A nanobody against an Hpt domain-containing protein

The starting design was a nanobody set against the helices and a connecting loop of an Hpt domain-containing protein from Hyphomonadaceae. All structures and outcomes here were computed, and none was checked by experiment. Numbering runs sequentially along each chain and follows no antibody scheme.

Target sequence: MGKAKPIEIITPPNVLKAKLGGPLSLNSEDAIQRAEQALENLADEFDNWLDDELCRLEAAWDAGRALNDRENQLTAVYGASHDLKGLATTYGYPLITRYADSLCKLIADEPLRQIAPANLITAHIHACRTAMRDEIKSIDHPIGVALATELEAHVSKIRATQDA

Starting nanobody: QVQLQESGGGLVQPGGSLRLSCAASGLTFNIYVMSWYRQAPGKERELVATTISGDDNKQYADSVKGRFTISRDNAKNTVSLQMNSLKPEDTAVYYCNLQLYSRDGKEEYWGQGTQVTVSS

Here is the predicted structure of the unmutated complex.
Amino acid sequence: MGKAKPIEIITPPNVLKAKLGGPLSLNSEDAIQRAEQALENLADEFDNWLDDELCRLEAAWDAGRALNDRENQLTAVYGASHDLKGLATTYGYPLITRYADSLCKLIADEPLRQIAPANLITAHIHACRTAMRDEIKSIDHPIGVALATELEAHVSKIRATQDA
Amino acid sequence: QVQLQESGGGLVQPGGSLRLSCAASGLTFNIYVMSWYRQAPGKERELVATTISGDDNKQYADSVKGRFTISRDNAKNTVSLQMNSLKPEDTAVYYCNLQLYSRDGKEEYWGQGTQVTVSS
């Protein structure tokens, strides 16, 4: 399993020290180059870790769709979505946290799992993939926020019908 | 280059057991789905059982629940299908299927198939 580390550009000093392999002279051009390379490598590792989790969500949704085993399928989808929700902001994708949270709310319990539309589940997962593919890292990204609002509105509507 | 090799098929009497195995080679370490499909003569290929790497979730067709068990050995990149209480209806060519997931999309691979015949 990979390390779950913060993705923020202002990384904790211990993460930077680990990537650089020890203390550095601030006046050394070689040390500055090593620091820059270590930060780039760390960012790539965070992207790879988040992508692995997103692939797990995509695989969970695709696996066994023809088997009509909705409970086991959605249990896997929920687990992967819950993990994305817990990691995505730290790894630099706060809107993926919103999409994953909305998906969790759609499929968290049995009444909603029975009626959650397949196309709405697909839309949530596609939103997560699009945010990663297009490197949508700002929580205020206009298109990303509009999509989050639309997904959340649809989930709220479905949850409201269950309370009636 | 990913390659799948199935084994374990054969002729068995009703009520008997067989264990199918599928070994994947050339696999980079990605999230993947391994599945067993079967195709009886004159019928369409149908999904029998599936499992996901990195997750113990397992799913089965209704026709085999309680009789078939899929299991995975990640160290050997091998998936197995234990088939118990076999019936003539289980006669088919069984195929291993692998789906790889990455940011670049999904890739799908098939084995050559192994014959299972259940006959008295």

From the binder's CDR1, I31 rested on target C55 and R56, and V33 on target A63. In CDR2, I52 covered target A59, A60 and A63, while the G54 backbone hydrogen-bonded to target R56. Framework L47 leaned on target L67, and CDR3 brought Y101, R103 and K106 to an acidic stretch of helix. Each mutant was compared with its parent, the best design up to that point.

The first mutant combined N57Y and K106A. N57 had hydrogen-bonded to the backbone of target N72 and touched target A76, while K106 formed a salt bridge with target D62. The pair was predicted to be very harmful. No reliable pose emerged, and either the lost charge pair or the bulky tyrosine could have been responsible.

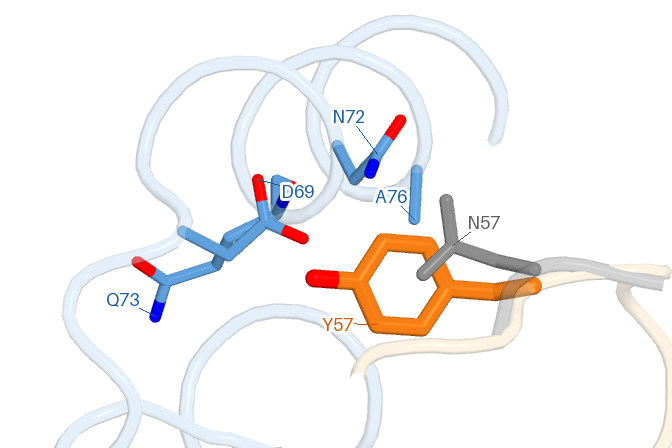
N57Y laid onto the parent's pose near target N72, Q73 and A76, with the old side chain gray, the new one orange and target residues blue. Here and below, any dashes link polar atoms that lie close in one sampled model; only those that persist from model to model count as bonds in the text.

Next came V33I and T50F, where V33 sat on target A63 and T50 grazed target L67. These edits were predicted to be severely harmful, and the binder's placement became uncertain. Both added bulk, so crowding near the target loop was a plausible cause.

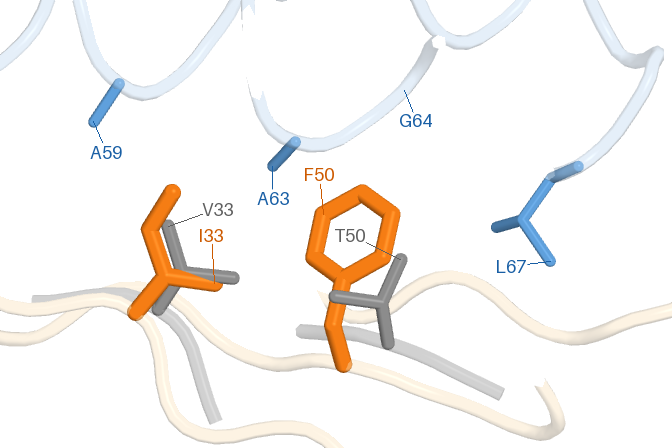
T50F and V33I with target A59, A63, G64 and L67.

S53D replaced a serine that only brushed target R56. It was predicted to be harmful. The aspartate formed no salt bridge with that arginine, and neighboring binder G54 lost its hydrogen bond to it. The carboxylate may have disturbed CDR2 without getting into position to pair with the opposite charge.

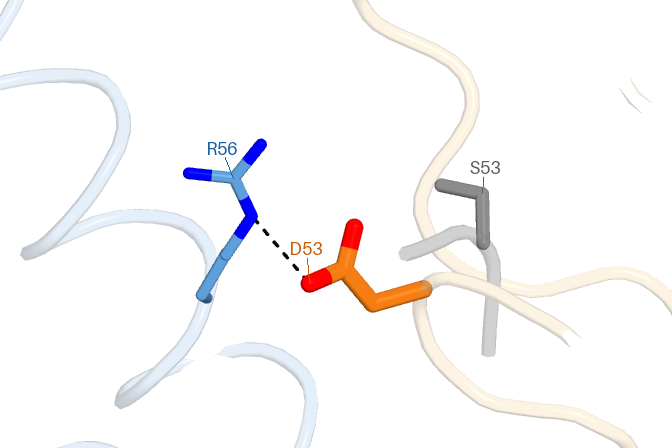
S53D beside target R56.

Another mutant carried I31L, Y101N and K106Q. I31 had touched target C55 and R56, Y101 lay across target C55, E58, A59 and D62, and both Y101 and K106 bonded to that aspartate. The combination was predicted to be highly harmful and gave no dependable pose. Removing a broad aromatic surface and a positive charge probably undermined the hold on the helix, though no edit was isolated.

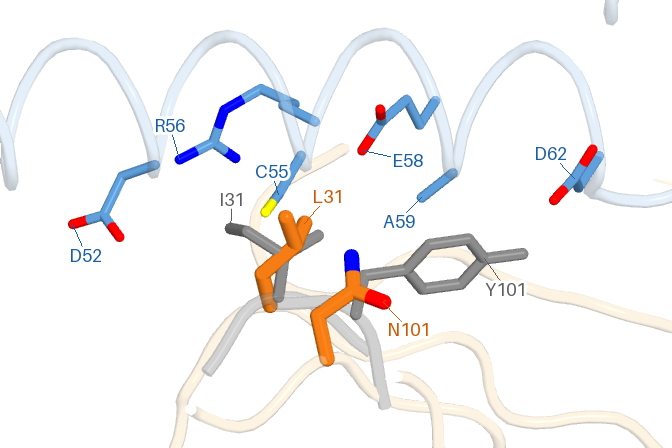
Y101N and I31L laid onto the parent's pose, with target C55, R56, E58, A59 and D62.

S102R and R103V moved an arginine one step along CDR3. S102 had skimmed target D51, C55 and R129, and R103 made a salt bridge with target D51. The prediction was strongly harmful, with no settled pose. An arginine at 102 may have been poorly placed to take over the bridge, or too close to the like charge of target R129.

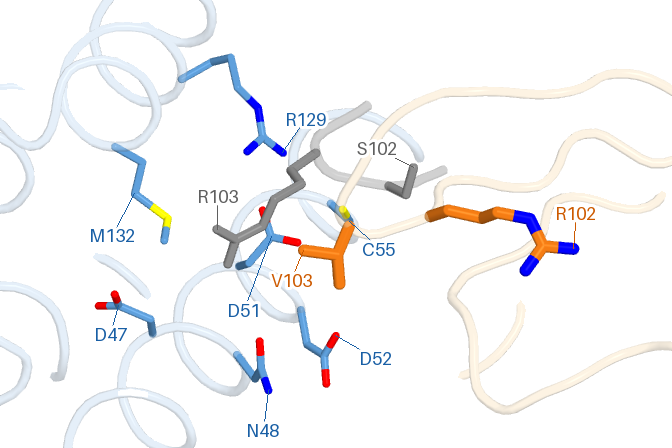
R103V and S102R laid onto the parent's pose, near target D51, C55 and R129.

S53T added a methyl group to the serine at the edge of target R56. This edit was predicted to be helpful, and the mutant became the parent. The threonine still only grazed the arginine, so the contacts did not explain the gain. Its branched side chain may have steadied the loop.

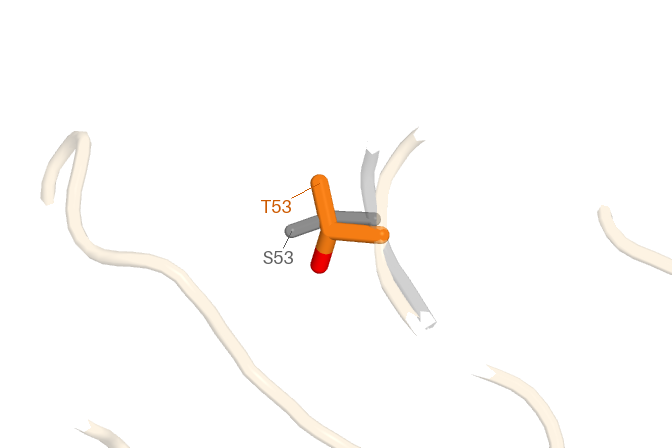
S53T, with no target residue close enough to be drawn.

G54Y and K106L followed. In this parent, G54 made only slight contact with target R56, and K106 still paired with target D62. Together the edits were predicted to be very harmful. No trustworthy pose remained. Glycine permits turns that strain other residues, and leucine cannot form a salt bridge, so either edit might have been costly.

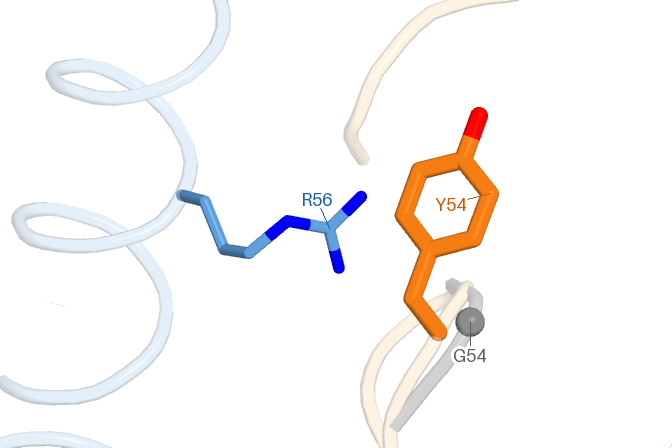
G54Y laid onto the parent's pose beside target R56.

T50Y came with R103T. T50 had lightly touched target A63, G64 and L67, while R103 bridged to target D51 and hydrogen-bonded to target N48 and the backbone of target D47. The result was predicted to be severely harmful, leaving the pose unresolved. A ring at 50 and the loss of R103 had each now appeared in two poor mutants, which cast suspicion on both without isolating either.

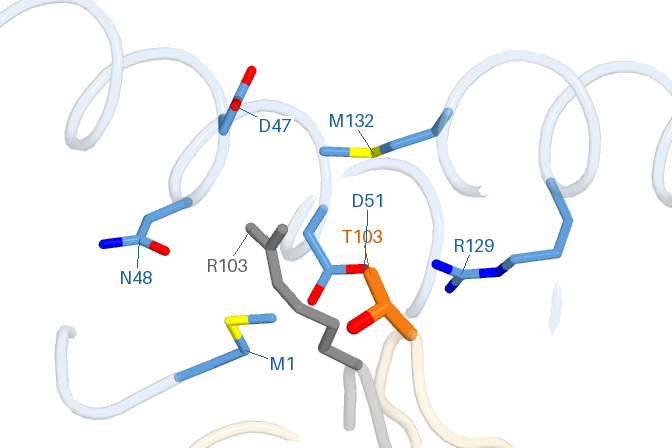
R103T with target D47, N48, D51 and R129.

I52L altered the isoleucine covering target A59, A60 and A63. It was predicted to be highly harmful. The leucine retained only target A60, and the binder shifted. The two side chains share a size but branch at different carbons, so this patch of alanines apparently needed a particular shape as well as a hydrophobic partner.

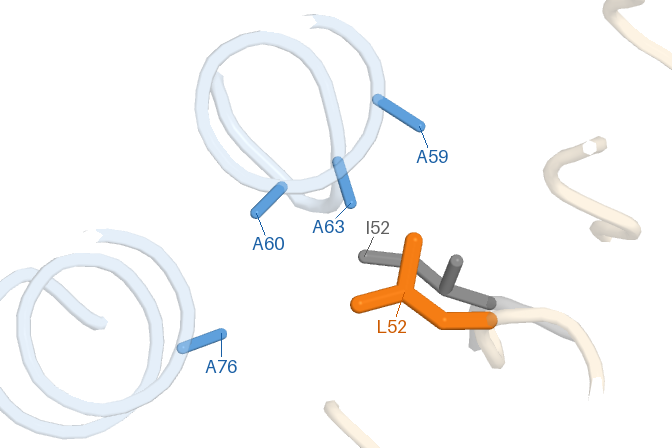
I52L against target A59, A60, A63 and A76.

The next mutant joined N57D with Q59H. N57 had bonded to the backbone of target N72 and rested on target A76, and Q59 lay against target N72. The pair was predicted to be harmful. H59 reached target G64, N72 and Q73 and hydrogen-bonded to target D69, but D57 lost the backbone bond. Aspartate lacks asparagine's hydrogen-bond donor and adds negative charge near an acidic target, which may have outweighed the histidine's new contacts.

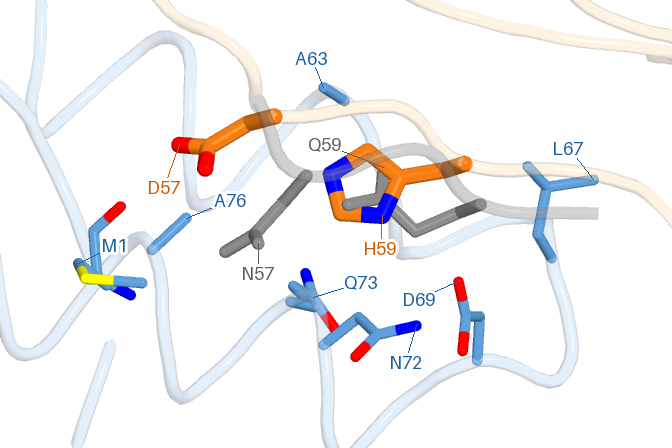
Q59H and N57D with target D69, N72, Q73 and A76.

N30R, D55V and Q59R were then made together. N30 had no lasting contact, D55 brushed target R56 and A76, and Q59 touched target N72. Predicted to be helpful, all three were carried forward. R30 formed a salt bridge with target D52, and V55 settled against target R56. R59 paired with target D69, hydrogen-bonded to the backbone of target A63 and G64, and lay along the loop, where binder L47 also gained target G64. Long, positive side chains probably suited this acidic surface, although the credit could not be divided.

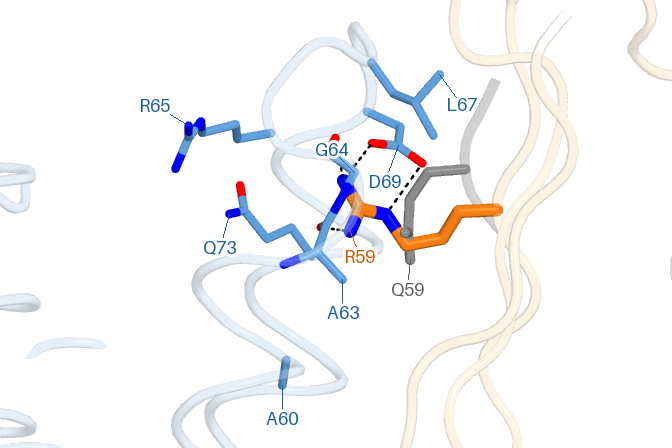
Q59R with target A63, G64, L67, D69 and Q73.

R30T and G54S changed the arginine paired with target D52 and the glycine skimming target R56. They were predicted to be strongly harmful. T30 hardly reached the aspartate, while S54 pressed against target R56. Farther away, binder R59 lost its salt bridge to target D69, its bond to target G64 and its contact with target L67. A local change seemed to have loosened the far side of the interface.

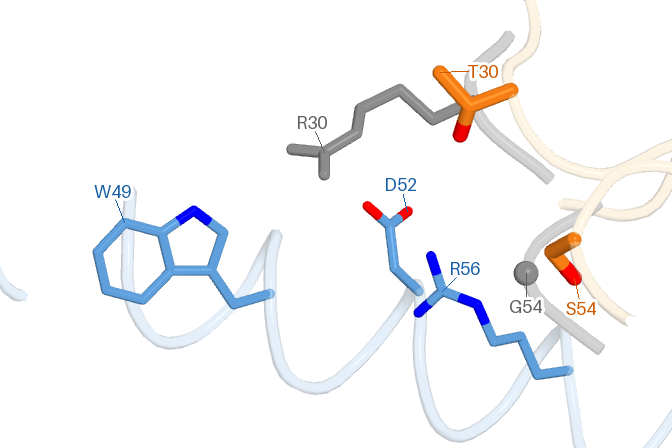
R30T and G54S with target W49, D52 and R56.

Y32N and K58A replaced two residues that had no steady contact with the target. The edits were predicted to be helpful, making this mutant the parent. Neither new residue made steady contact, and binder N57 let go of target N72 and A76, so the contacts offered no explanation. An indirect effect on loop shape was possible.

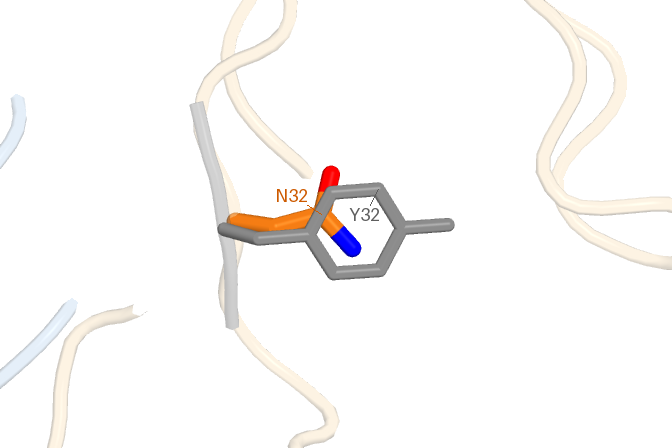
Y32N, with no target residue near enough to be shown.

I31F put a ring in place of the isoleucine lying on target D52, C55 and R56. The edit was predicted to be harmful. F31 traded target D52 for target A59, while binder R30 and Y101 lost their close packing against target D52 and D62, respectively. The larger side chain probably displaced its neighbors.

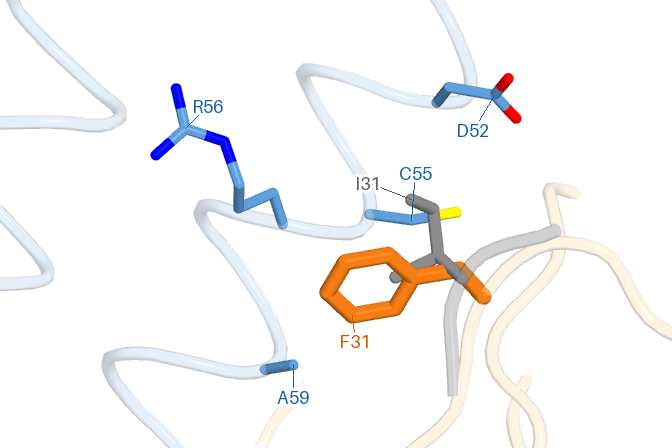
I31F with target D52, C55, R56 and A59.

T53S was paired with N57K. By now the T53 backbone hydrogen-bonded to target R56, and N57 had no steady partner. The pair was predicted to be harmless, making about no difference, and the parent was kept. S53 lost the bond, while K57 touched and hydrogen-bonded to target N72. A loss at one site may have offset a gain at the other.

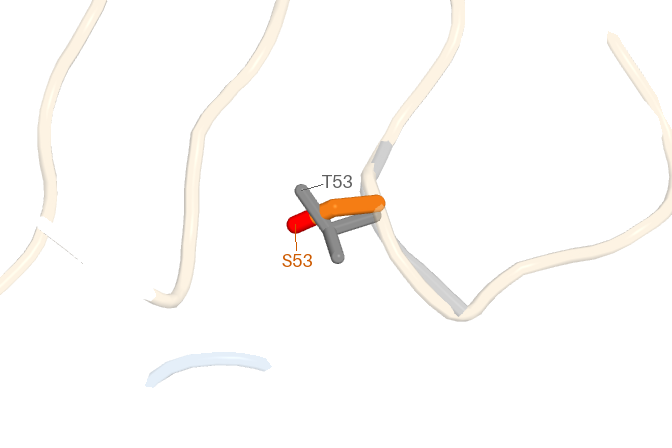
T53S, with no target residue within drawing range.

R30N, T53S and R59Q restored three starting residues. R30 had paired with target D52, T53 had bonded to target R56, and R59 had held the target loop, including D69. The reversal was predicted to be harmful. N30 made just a hydrogen bond to target D52, S53 grazed target R56, and Q59 touched only target N72 and Q73. Binder L47 lost target G64. Binder K65 picked up a salt bridge to target D69, but this apparently could not make up for the losses.

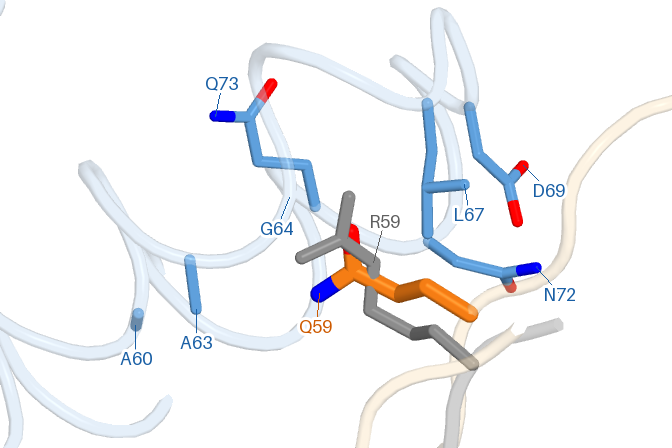
R59Q with target A63, G64, L67, D69, N72 and Q73.

The best design overall carried N30R, Y32N, S53T, D55V, K58A and Q59R. Its interface was modelled with confidence and predicted to be far better than that of the starting design.

Final nanobody: QVQLQESGGGLVQPGGSLRLSCAASGLTFRINVMSWYRQAPGKERELVATTITGVDNARYADSVKGRFTISRDNAKNTVSLQMNSLKPEDTAVYYCNLQLYSRDGKEEYWGQGTQVTVSS

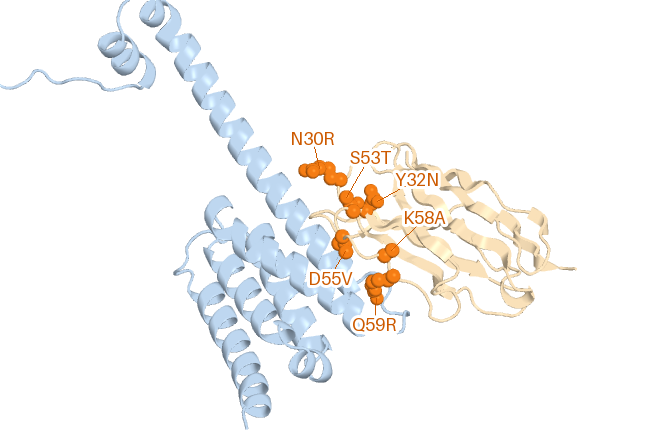
The final complex, with the target pale blue, the binder pale orange and side chains that differ from the start as orange spheres.

The predictions favored a closely fitted hydrophobic center surrounded by positive charge. At the center, they preferred isoleucine at binder 31 against target C55 and R56, and at binder 52 against target A59 and A60, each supported by a single-edit mutant. Binder V33, L47, V55 and the aromatic Y101 completed that surface, and threonine was favored over serine or aspartate at 53. Around it, binder R30, R59, R103 and K106 faced target D52, D69, D51 and D62, respectively, with R59 also bonding to the backbone of the target loop.

The predictions argued against phenylalanine at binder 31, leucine at 52 and aspartate at 53. Less certainly, because these edits only came in combination, they also disfavored rings at 50, replacing G54 or Y101, and removing the positive side chains that met the target's aspartates.